How can a small protein grip a surface that mixes exposed acids, which cost energy to strip of water, with aromatic and aliphatic patches that need a close fit? That is the problem posed by this site on a glyoxylase of the beta-lactamase superfamily II from Actinomycetes. All structures and outcomes here are computed, and no experiment supports them.

Target sequence: MTSSALTYAVHIADGMPTTNSDVPPDQSERSWSPTSSVLISNGGEALLVDPLFTIAQSEGLLHWLSEREAPVTSVYVTHGHGDHWFGLGAVLQQYPGARAFALPEVVEDMAYQSSPEVLKAVWRAWFPEQIPEQLVLAEPLEGDVLTVGGAEVRPVRLGHTDSDNTTCLHVPDLGLIVAGDVIYNNVHLMLAASDADGRAEWLRALDTVEALAPTAIVAGHKDPAAGDEPRHIEETRRYILDFNSGVRRTGSTLELYEYMLERHPSRINPGALWGSCRAAKG

Starting binder, 87 residues: MKAKINYDKGVAFITFSDGGKLILALGLKDTKTAPLYENNRYVQIPVSELPESQQEEVRQVIERFKREGWERFKRSFLRRFRRLLRL

In silico complex, binder last:
């Protein structure tokens, strides 16, 4: 009898400071949100989703994988923001037989995010000496399905959410969505790249996710203490709708920031909210 | 060779005539290294270390990009870069 037990497990890297000097008035520093990596295992194969990005996070992730004796045979990258994939090289070094995939438009965004200009101005500036020196790209996935020990894992194109060309993974046999950044679980959404049209597109992406009827949904940025319940779809929608109302009802960055904090006081990383409010108001 | 060029992002997927694969990021400055597909991963390699036939095909893609897409790329790059800095 071969094992056919399809399962998943979640590893979360804690939030961390950045050197970004645009600090909200009630905080002492800008921070980066907690970030998840998901392992989907079946029958001697495993798929790792979004291998995180700093050298220290890679060490933690590889330790976690080693303790589980994870048989990593593939990696998937949900979208091109570097915080979800700059650790890919470390994973592939530990698992040299593994192959890494992303949809073709995501691979293009990965190449953009790791360009010298973006690395210098953003990633290596905000995370000095913390970004791997050598970055490895995923190969573009031909087609639209992966398997893990014979179980289907389906990329789903979501369009614009917190950035362009975002995707999630649907694992029908688990009722699972590995959401990437379409869902934020008790973390302030990063809306800095999403104007009114982008926020409307994100709301439609949430409708797409909801239509898949998941029983579990793992957010790309999540509260380590929270479960992965489908209610986070509606909680993310509510946040965007509140932000839309706040944009209409307030006149300044600070007013919008306070409006949102009053309505979402327990979400992690108000620095993300500050960046969102700055983009909307100036 | 076959090259799929995204002019807005300044990225080309290249399949060389010999079957090799390269992802070329055509940033605002000359690119001297690029990810070459080798052993099931894309790994940065100096373009000068590629076979001459591959180097010639890379030059053809760069020249096509400069001729056909440079102004479009510059506008798109600055917009995306400003959005990213707001994180």

Each variant is made from, and compared with, the best design so far, called the incumbent. Edits are always to the binder.

Q: What do R41->V, F81->V and L84->Y do together?

A: They are predicted to destabilize the complex greatly and are discarded. In the incumbent, R41 on strand 5 touches target L92 and hydrogen-bonds to the target P96 backbone. On helix 2, binder F81 meets target V118 and A121, and L84 meets target Y112 and V118. The variant cannot be placed reliably. The shorter valines may give up too much contact, but no edit is isolated.

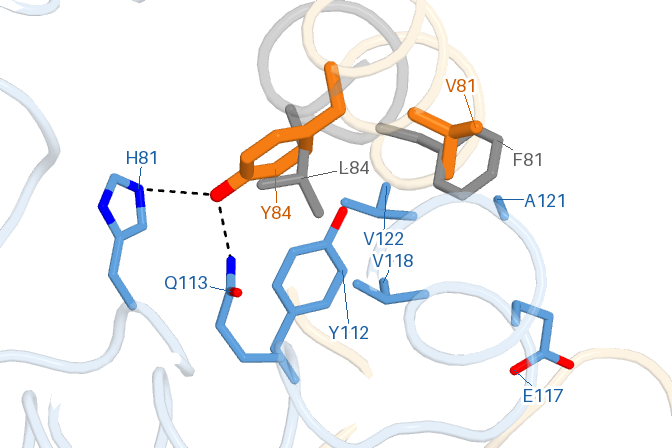
L84->Y and F81->V near target Y112, V118 and A121, with old side chains gray, new ones orange and target residues blue. Here and below, any dashes link polar atoms that lie close in one sampled model; only those that persist from model to model count as bonds in the text.

Q: How do F77->G, R83->D and L85->H fare on helix 2?

A: The set is predicted to be strongly deleterious and is dropped. Glycine loses the contacts of F77 with target Y112 and E117. Aspartate loses the hydrogen bond from R83 to the target A193 backbone, while position 85 stays marginal. Binder K9 also loses its salt bridge to target E108. Glycine tends to loosen helices, which may contribute.

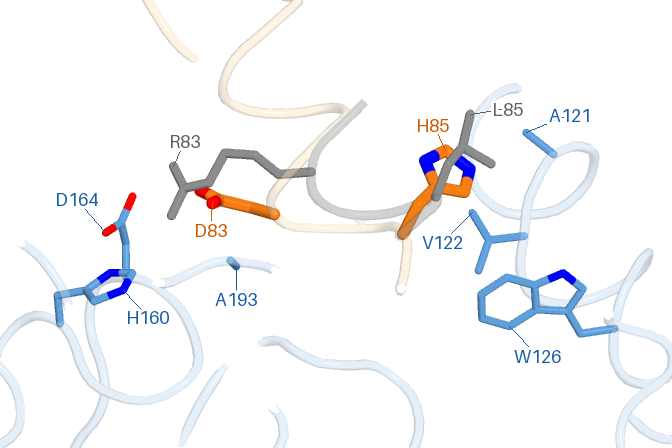
R83->D and L85->H with target W126, D164 and A193.

Q: What happens with N6->S on strand 1?

A: A large destabilization of the complex is predicted, so asparagine stays. Binder N6 lies against target E108 and hydrogen-bonds to it, whereas the variant has no dependable docking position. Serine can also donate a hydrogen bond, but is probably too short to replace the amide here.

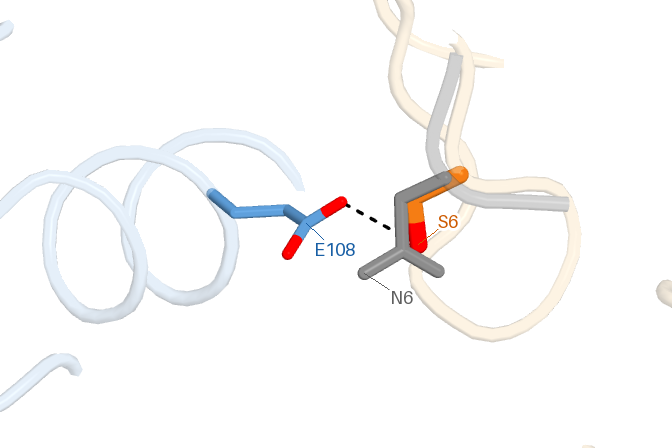
N6->S beside target E108.

Q: What is the effect of L26->F on strand 3?

A: It is predicted to be beneficial, and the variant becomes the incumbent. Neither side chain keeps up contact with the target, and binder L87 loses its contact with target W32. The contacts do not explain the gain, though better packing within the binder is possible.

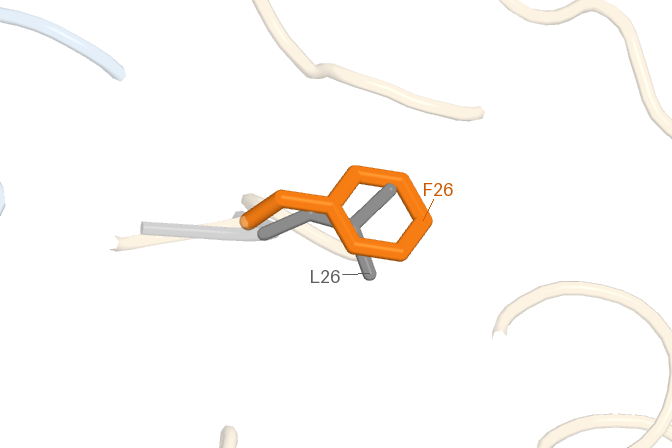
L26->F, with no target residue near enough to draw.

Q: What follows from V11->K, Y37->S and R86->L?

A: The trio is predicted to be highly deleterious and is set aside. In the incumbent, V11 on strand 2 rests against target E108, Y37 on strand 4 hydrogen-bonds to target R99 and E139, and R86 on helix 2 touches target A279. The variant's placement is uncertain. Lysine may crowd a snug spot and serine may fall short of tyrosine's partners, but their effects cannot be separated.

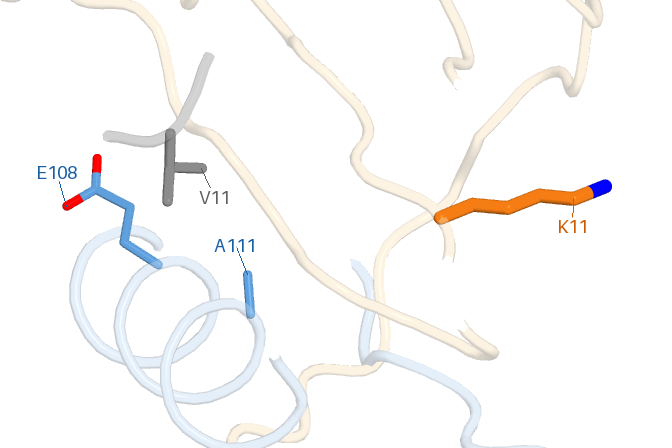
V11->K laid onto the incumbent's pose, near target E108 and A111.

Q: How does the pair P35->F and L87->V perform?

A: It is predicted to stabilize the complex, and both edits are kept. On strand 4, phenylalanine retains proline's contact with target L137 and supplies a backbone NH, which may suit a strand better. At the binder's C-terminus, valine keeps the contacts with target R30, W126 and M190 and adds W32. Binder T31 gains a hydrogen bond to target E117. Either edit could be responsible.

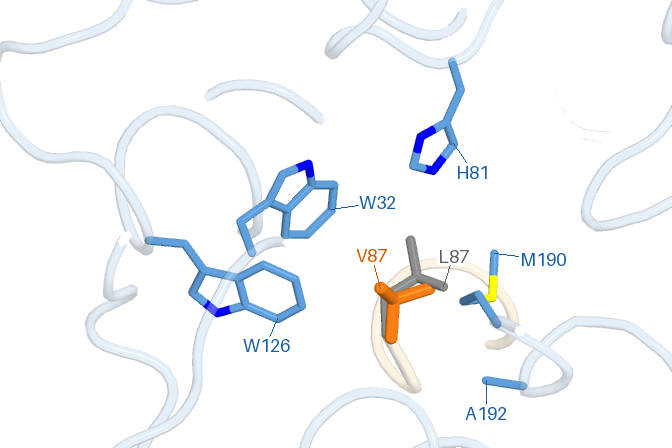
L87->V among target W32, W126 and M190.

Q: What comes of I23->L with R41->Y?

A: The prediction is deleterious, leaving the incumbent in place. Position 23 on strand 3 still touches target L137. Y41 contacts target L92 and V136 but lacks arginine's hydrogen bonds to the backbone of target L92 and P96. Arginine suits exposed carbonyls, so that loss is a plausible cause, although the leucine may contribute.

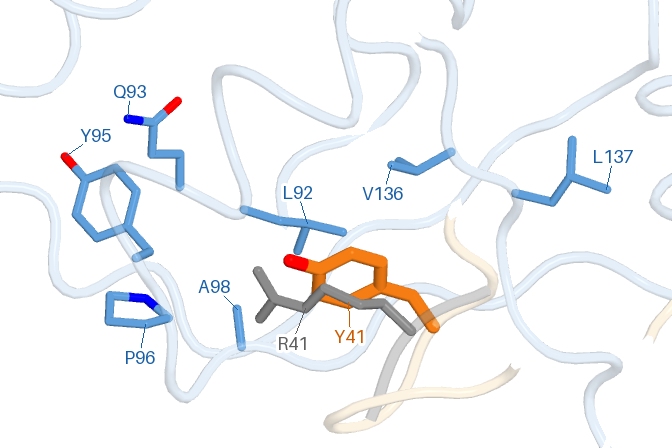
R41->Y near target L92, P96 and V136.

Q: Where do F13->Y and R83->L lead?

A: They are predicted to be neutral and are not adopted. On strand 2, Y13 gains a hydrogen bond to target E108 but loses contact with target V107 and P140. L83 only grazes the target, giving up a salt bridge to its D164 and the hydrogen bond to its A193. New contacts with target S114 and P116 may offset these losses.

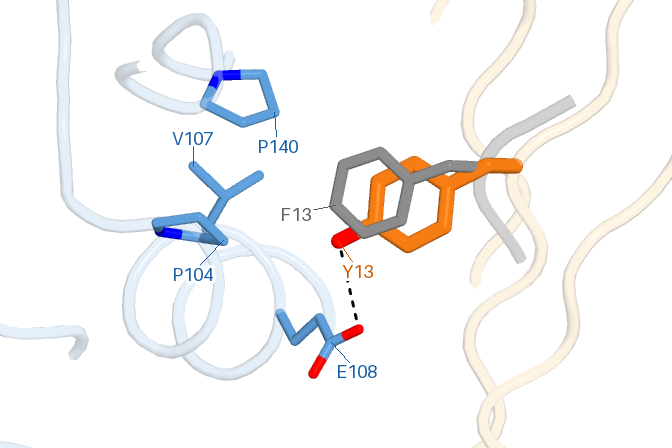
F13->Y beside target V107, E108 and P140.

Q: What results from T31->D, N40->D and V87->L?

A: Together they are predicted to be beneficial, giving a new incumbent. On strand 4, D31 touches target P116, but trades threonine's hydrogen bond to target E117 for a nearby like charge. Loop residue D40 stays against target R99, where an acid is complementary. L87 keeps valine's partners. Binder A25 gains contact with target S115, and binder L28 and K29 with target E117. These gains may outweigh the repulsion, but no single edit can be credited.

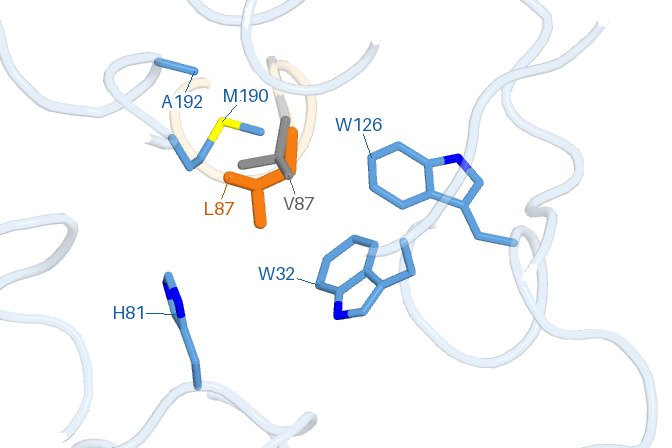
V87->L with target W32, W126 and M190.

Q: How does helix 2 respond to F77->L, F81->Y and L84->Y?

A: The predicted result is neutral, and the incumbent stands. L77 still covers target Y112 and E117. Y81 keeps contact with target V118 and exchanges a backbone hydrogen bond to target Y112 for a bond to target Q113. Y84 shifts from target Y112 and V118 to W126. Bulky replacements seem tolerated, so L84->Y need not explain the first variant's outcome.

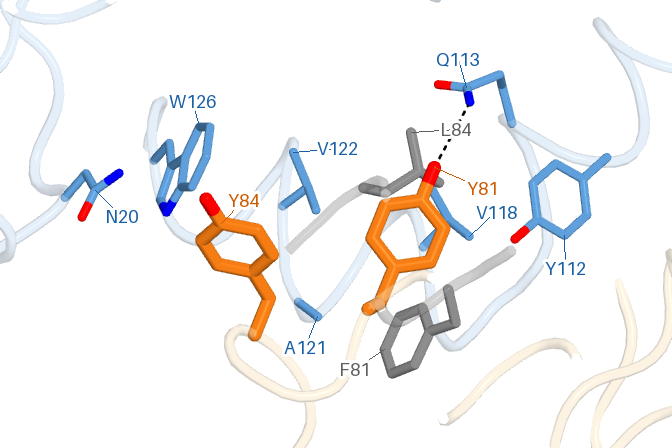
F81->Y and L84->Y near target Y112, Q113, V118 and W126.

Q: What does the loop edit L28->R do?

A: It is predicted to leave stability essentially unchanged, and leucine stays. Arginine forms a salt bridge with target E117, but the backbone hydrogen bonds from binder positions 28 and 29 to that glutamate disappear. The new charge pair probably just compensates.

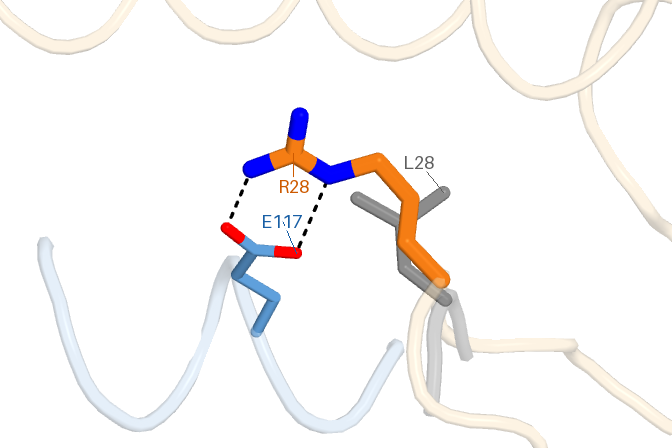
L28->R beside target E117.

Q: How does K9->N fare in the loop after strand 1?

A: This edit is predicted to destabilize the complex and is rejected. The salt bridge to target D109 gives way to a hydrogen bond with target E108, and binder A25, T33 and V43 lose contacts too. Losing the link to D109 may matter most.

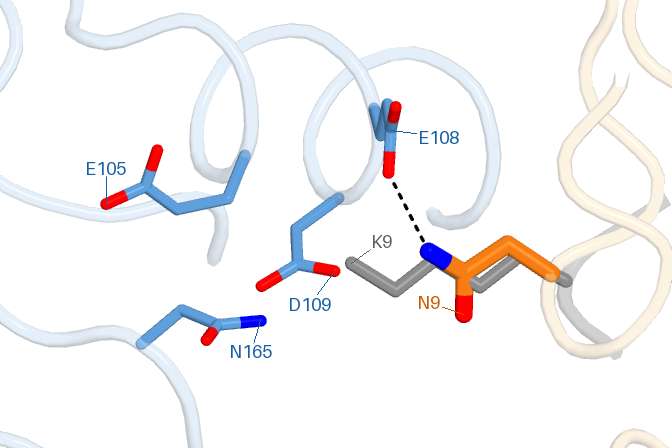
K9->N near target E108 and D109.

Q: What is the outcome of I23->V, K29->A and R86->T?

A: The combination is predicted to be neutral and is not retained. V23 still touches target L137. Loop residue A29 keeps its hydrogen bond to target E117, which uses the binder backbone and needs no lysine. T86 only brushes target A279, suggesting that arginine's contact there is minor.

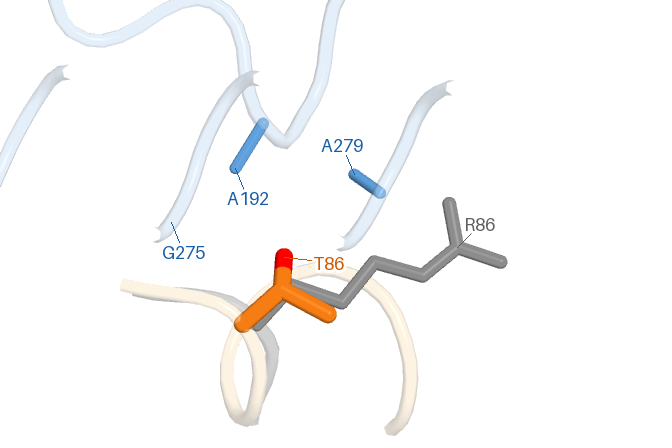
R86->T near target A192, G275 and A279.

Q: What does R83->I do alone?

A: No appreciable change in stability is predicted, so arginine remains. Isoleucine keeps the contact with target A193 without the hydrogen bond to its backbone. That bond appears dispensable, consistent with the earlier leucine variant.

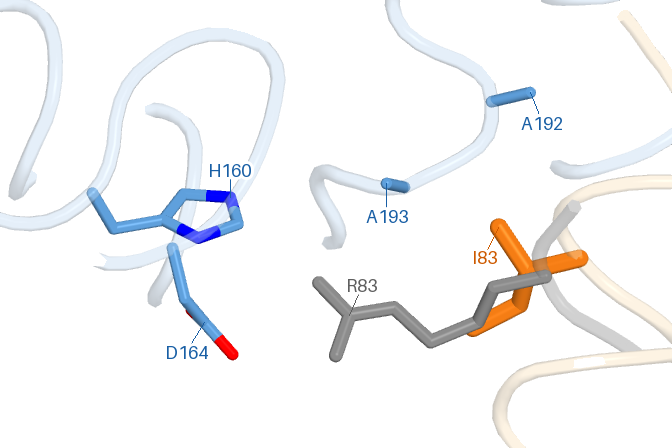
R83->I near target D164 and A193.

Q: What happens with G27->Y on strand 3?

A: It is predicted to be deleterious, and glycine is kept. Glycine only skims target P116 and E117. Tyrosine contacts target S115 and P116 and hydrogen-bonds to the target A111 backbone. However, binder V11 and A25 lose target A111, and A25 also loses target S115. The ring apparently displaces its neighbors.

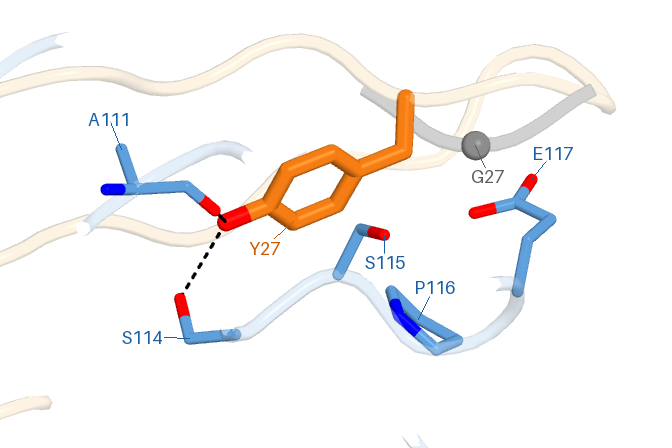
G27->Y beside target A111, S115 and P116.

Q: How do K9->H and R80->M perform?

A: The pair is predicted to be neutral and is not carried forward. H9 replaces the salt bridge with a hydrogen bond to the same target D109, and touches target Y112. On helix 2, M80 lies against target Y112 as arginine does. Compared with K9->N, this suggests that reaching D109 matters more than a full charge.

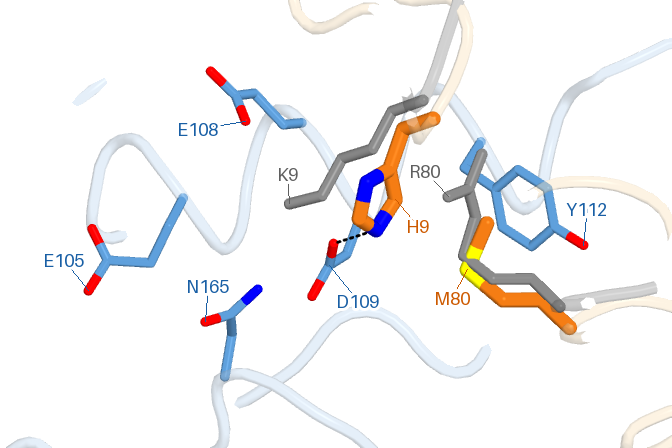
K9->H and R80->M with target D109 and Y112.

Q: What follows from K29->V, D31->N and R80->K?

A: They are predicted to destabilize the complex, so the incumbent holds. V29 keeps the backbone bond to target E117, N31 still touches target P116, and K80 still meets target Y112. Although the like charge near target E117 is gone, binder A25, T33 and Q44 lose contacts with target S115, S114 and L135, respectively. The edited residues' own contacts do not explain the decline.

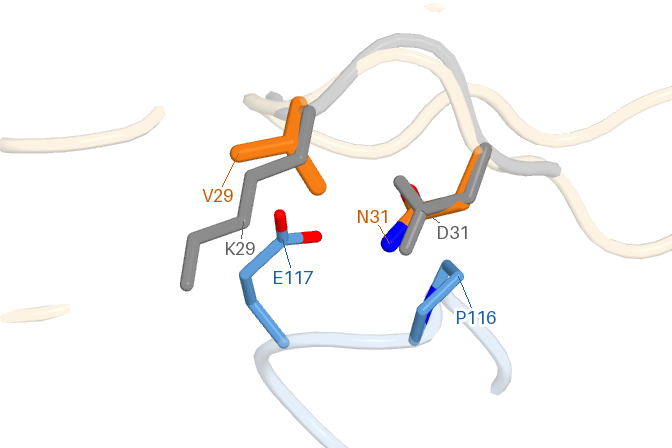
D31->N and K29->V near target P116 and E117.

The best design carries L26->F, T31->D, P35->F and N40->D, with position 87 back at leucine. Its modelled interface is confident, and it is predicted to be far better than the start.

Final sequence: MKAKINYDKGVAFITFSDGGKLILAFGLKDDKTAFLYENDRYVQIPVSELPESQQEEVRQVIERFKREGWERFKRSFLRRFRRLLRL

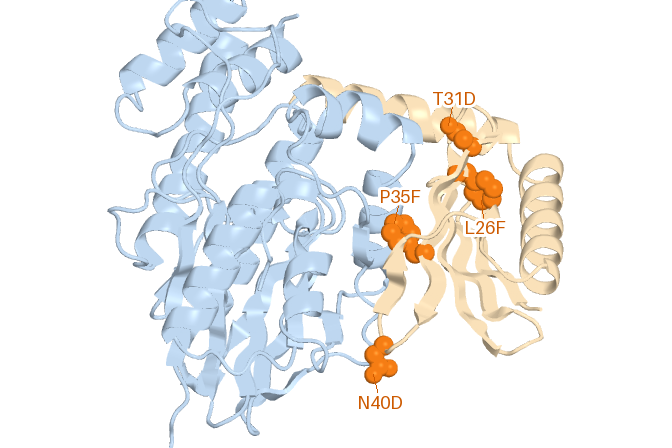
The whole final complex, with the target pale blue, the binder pale orange and side chains that differ from the start as orange spheres.

For the target's acidic helix, the predictions favor asparagine at binder position 6 to reach E108, and lysine, or possibly histidine, at position 9 to reach D109. Binder V11, F13 and A25 provide nonpolar cover nearby, with glycine leaving room at 27. The backbone of binder residues 28 and 29 engages target E117.

Around target L137, the favored design has hydrophobic binder residues at 23 and 35, and pairs strand 5 with the target backbone through Y42 and Q44. Binder Y37 bonds to target E139, D40 faces target R99, and R41 reaches the backbone of target L92, P96 and A98. Binder positions 77, 81 and 84 appear to need sizable hydrophobic or aromatic side chains for the patch around target Y112, V118 and W126, with an aliphatic residue at 87 against target W32 and M190. Positions 83 and 86 seem more permissive.

The predictions argue against serine at binder position 6, asparagine at 9 and tyrosine at 27. Evidence from combined edits also cautions against shrinking 37, 77 or 81, placing lysine at 11, or replacing R41. A new hydrogen bond or salt bridge brings no predicted gain here when it displaces existing contacts.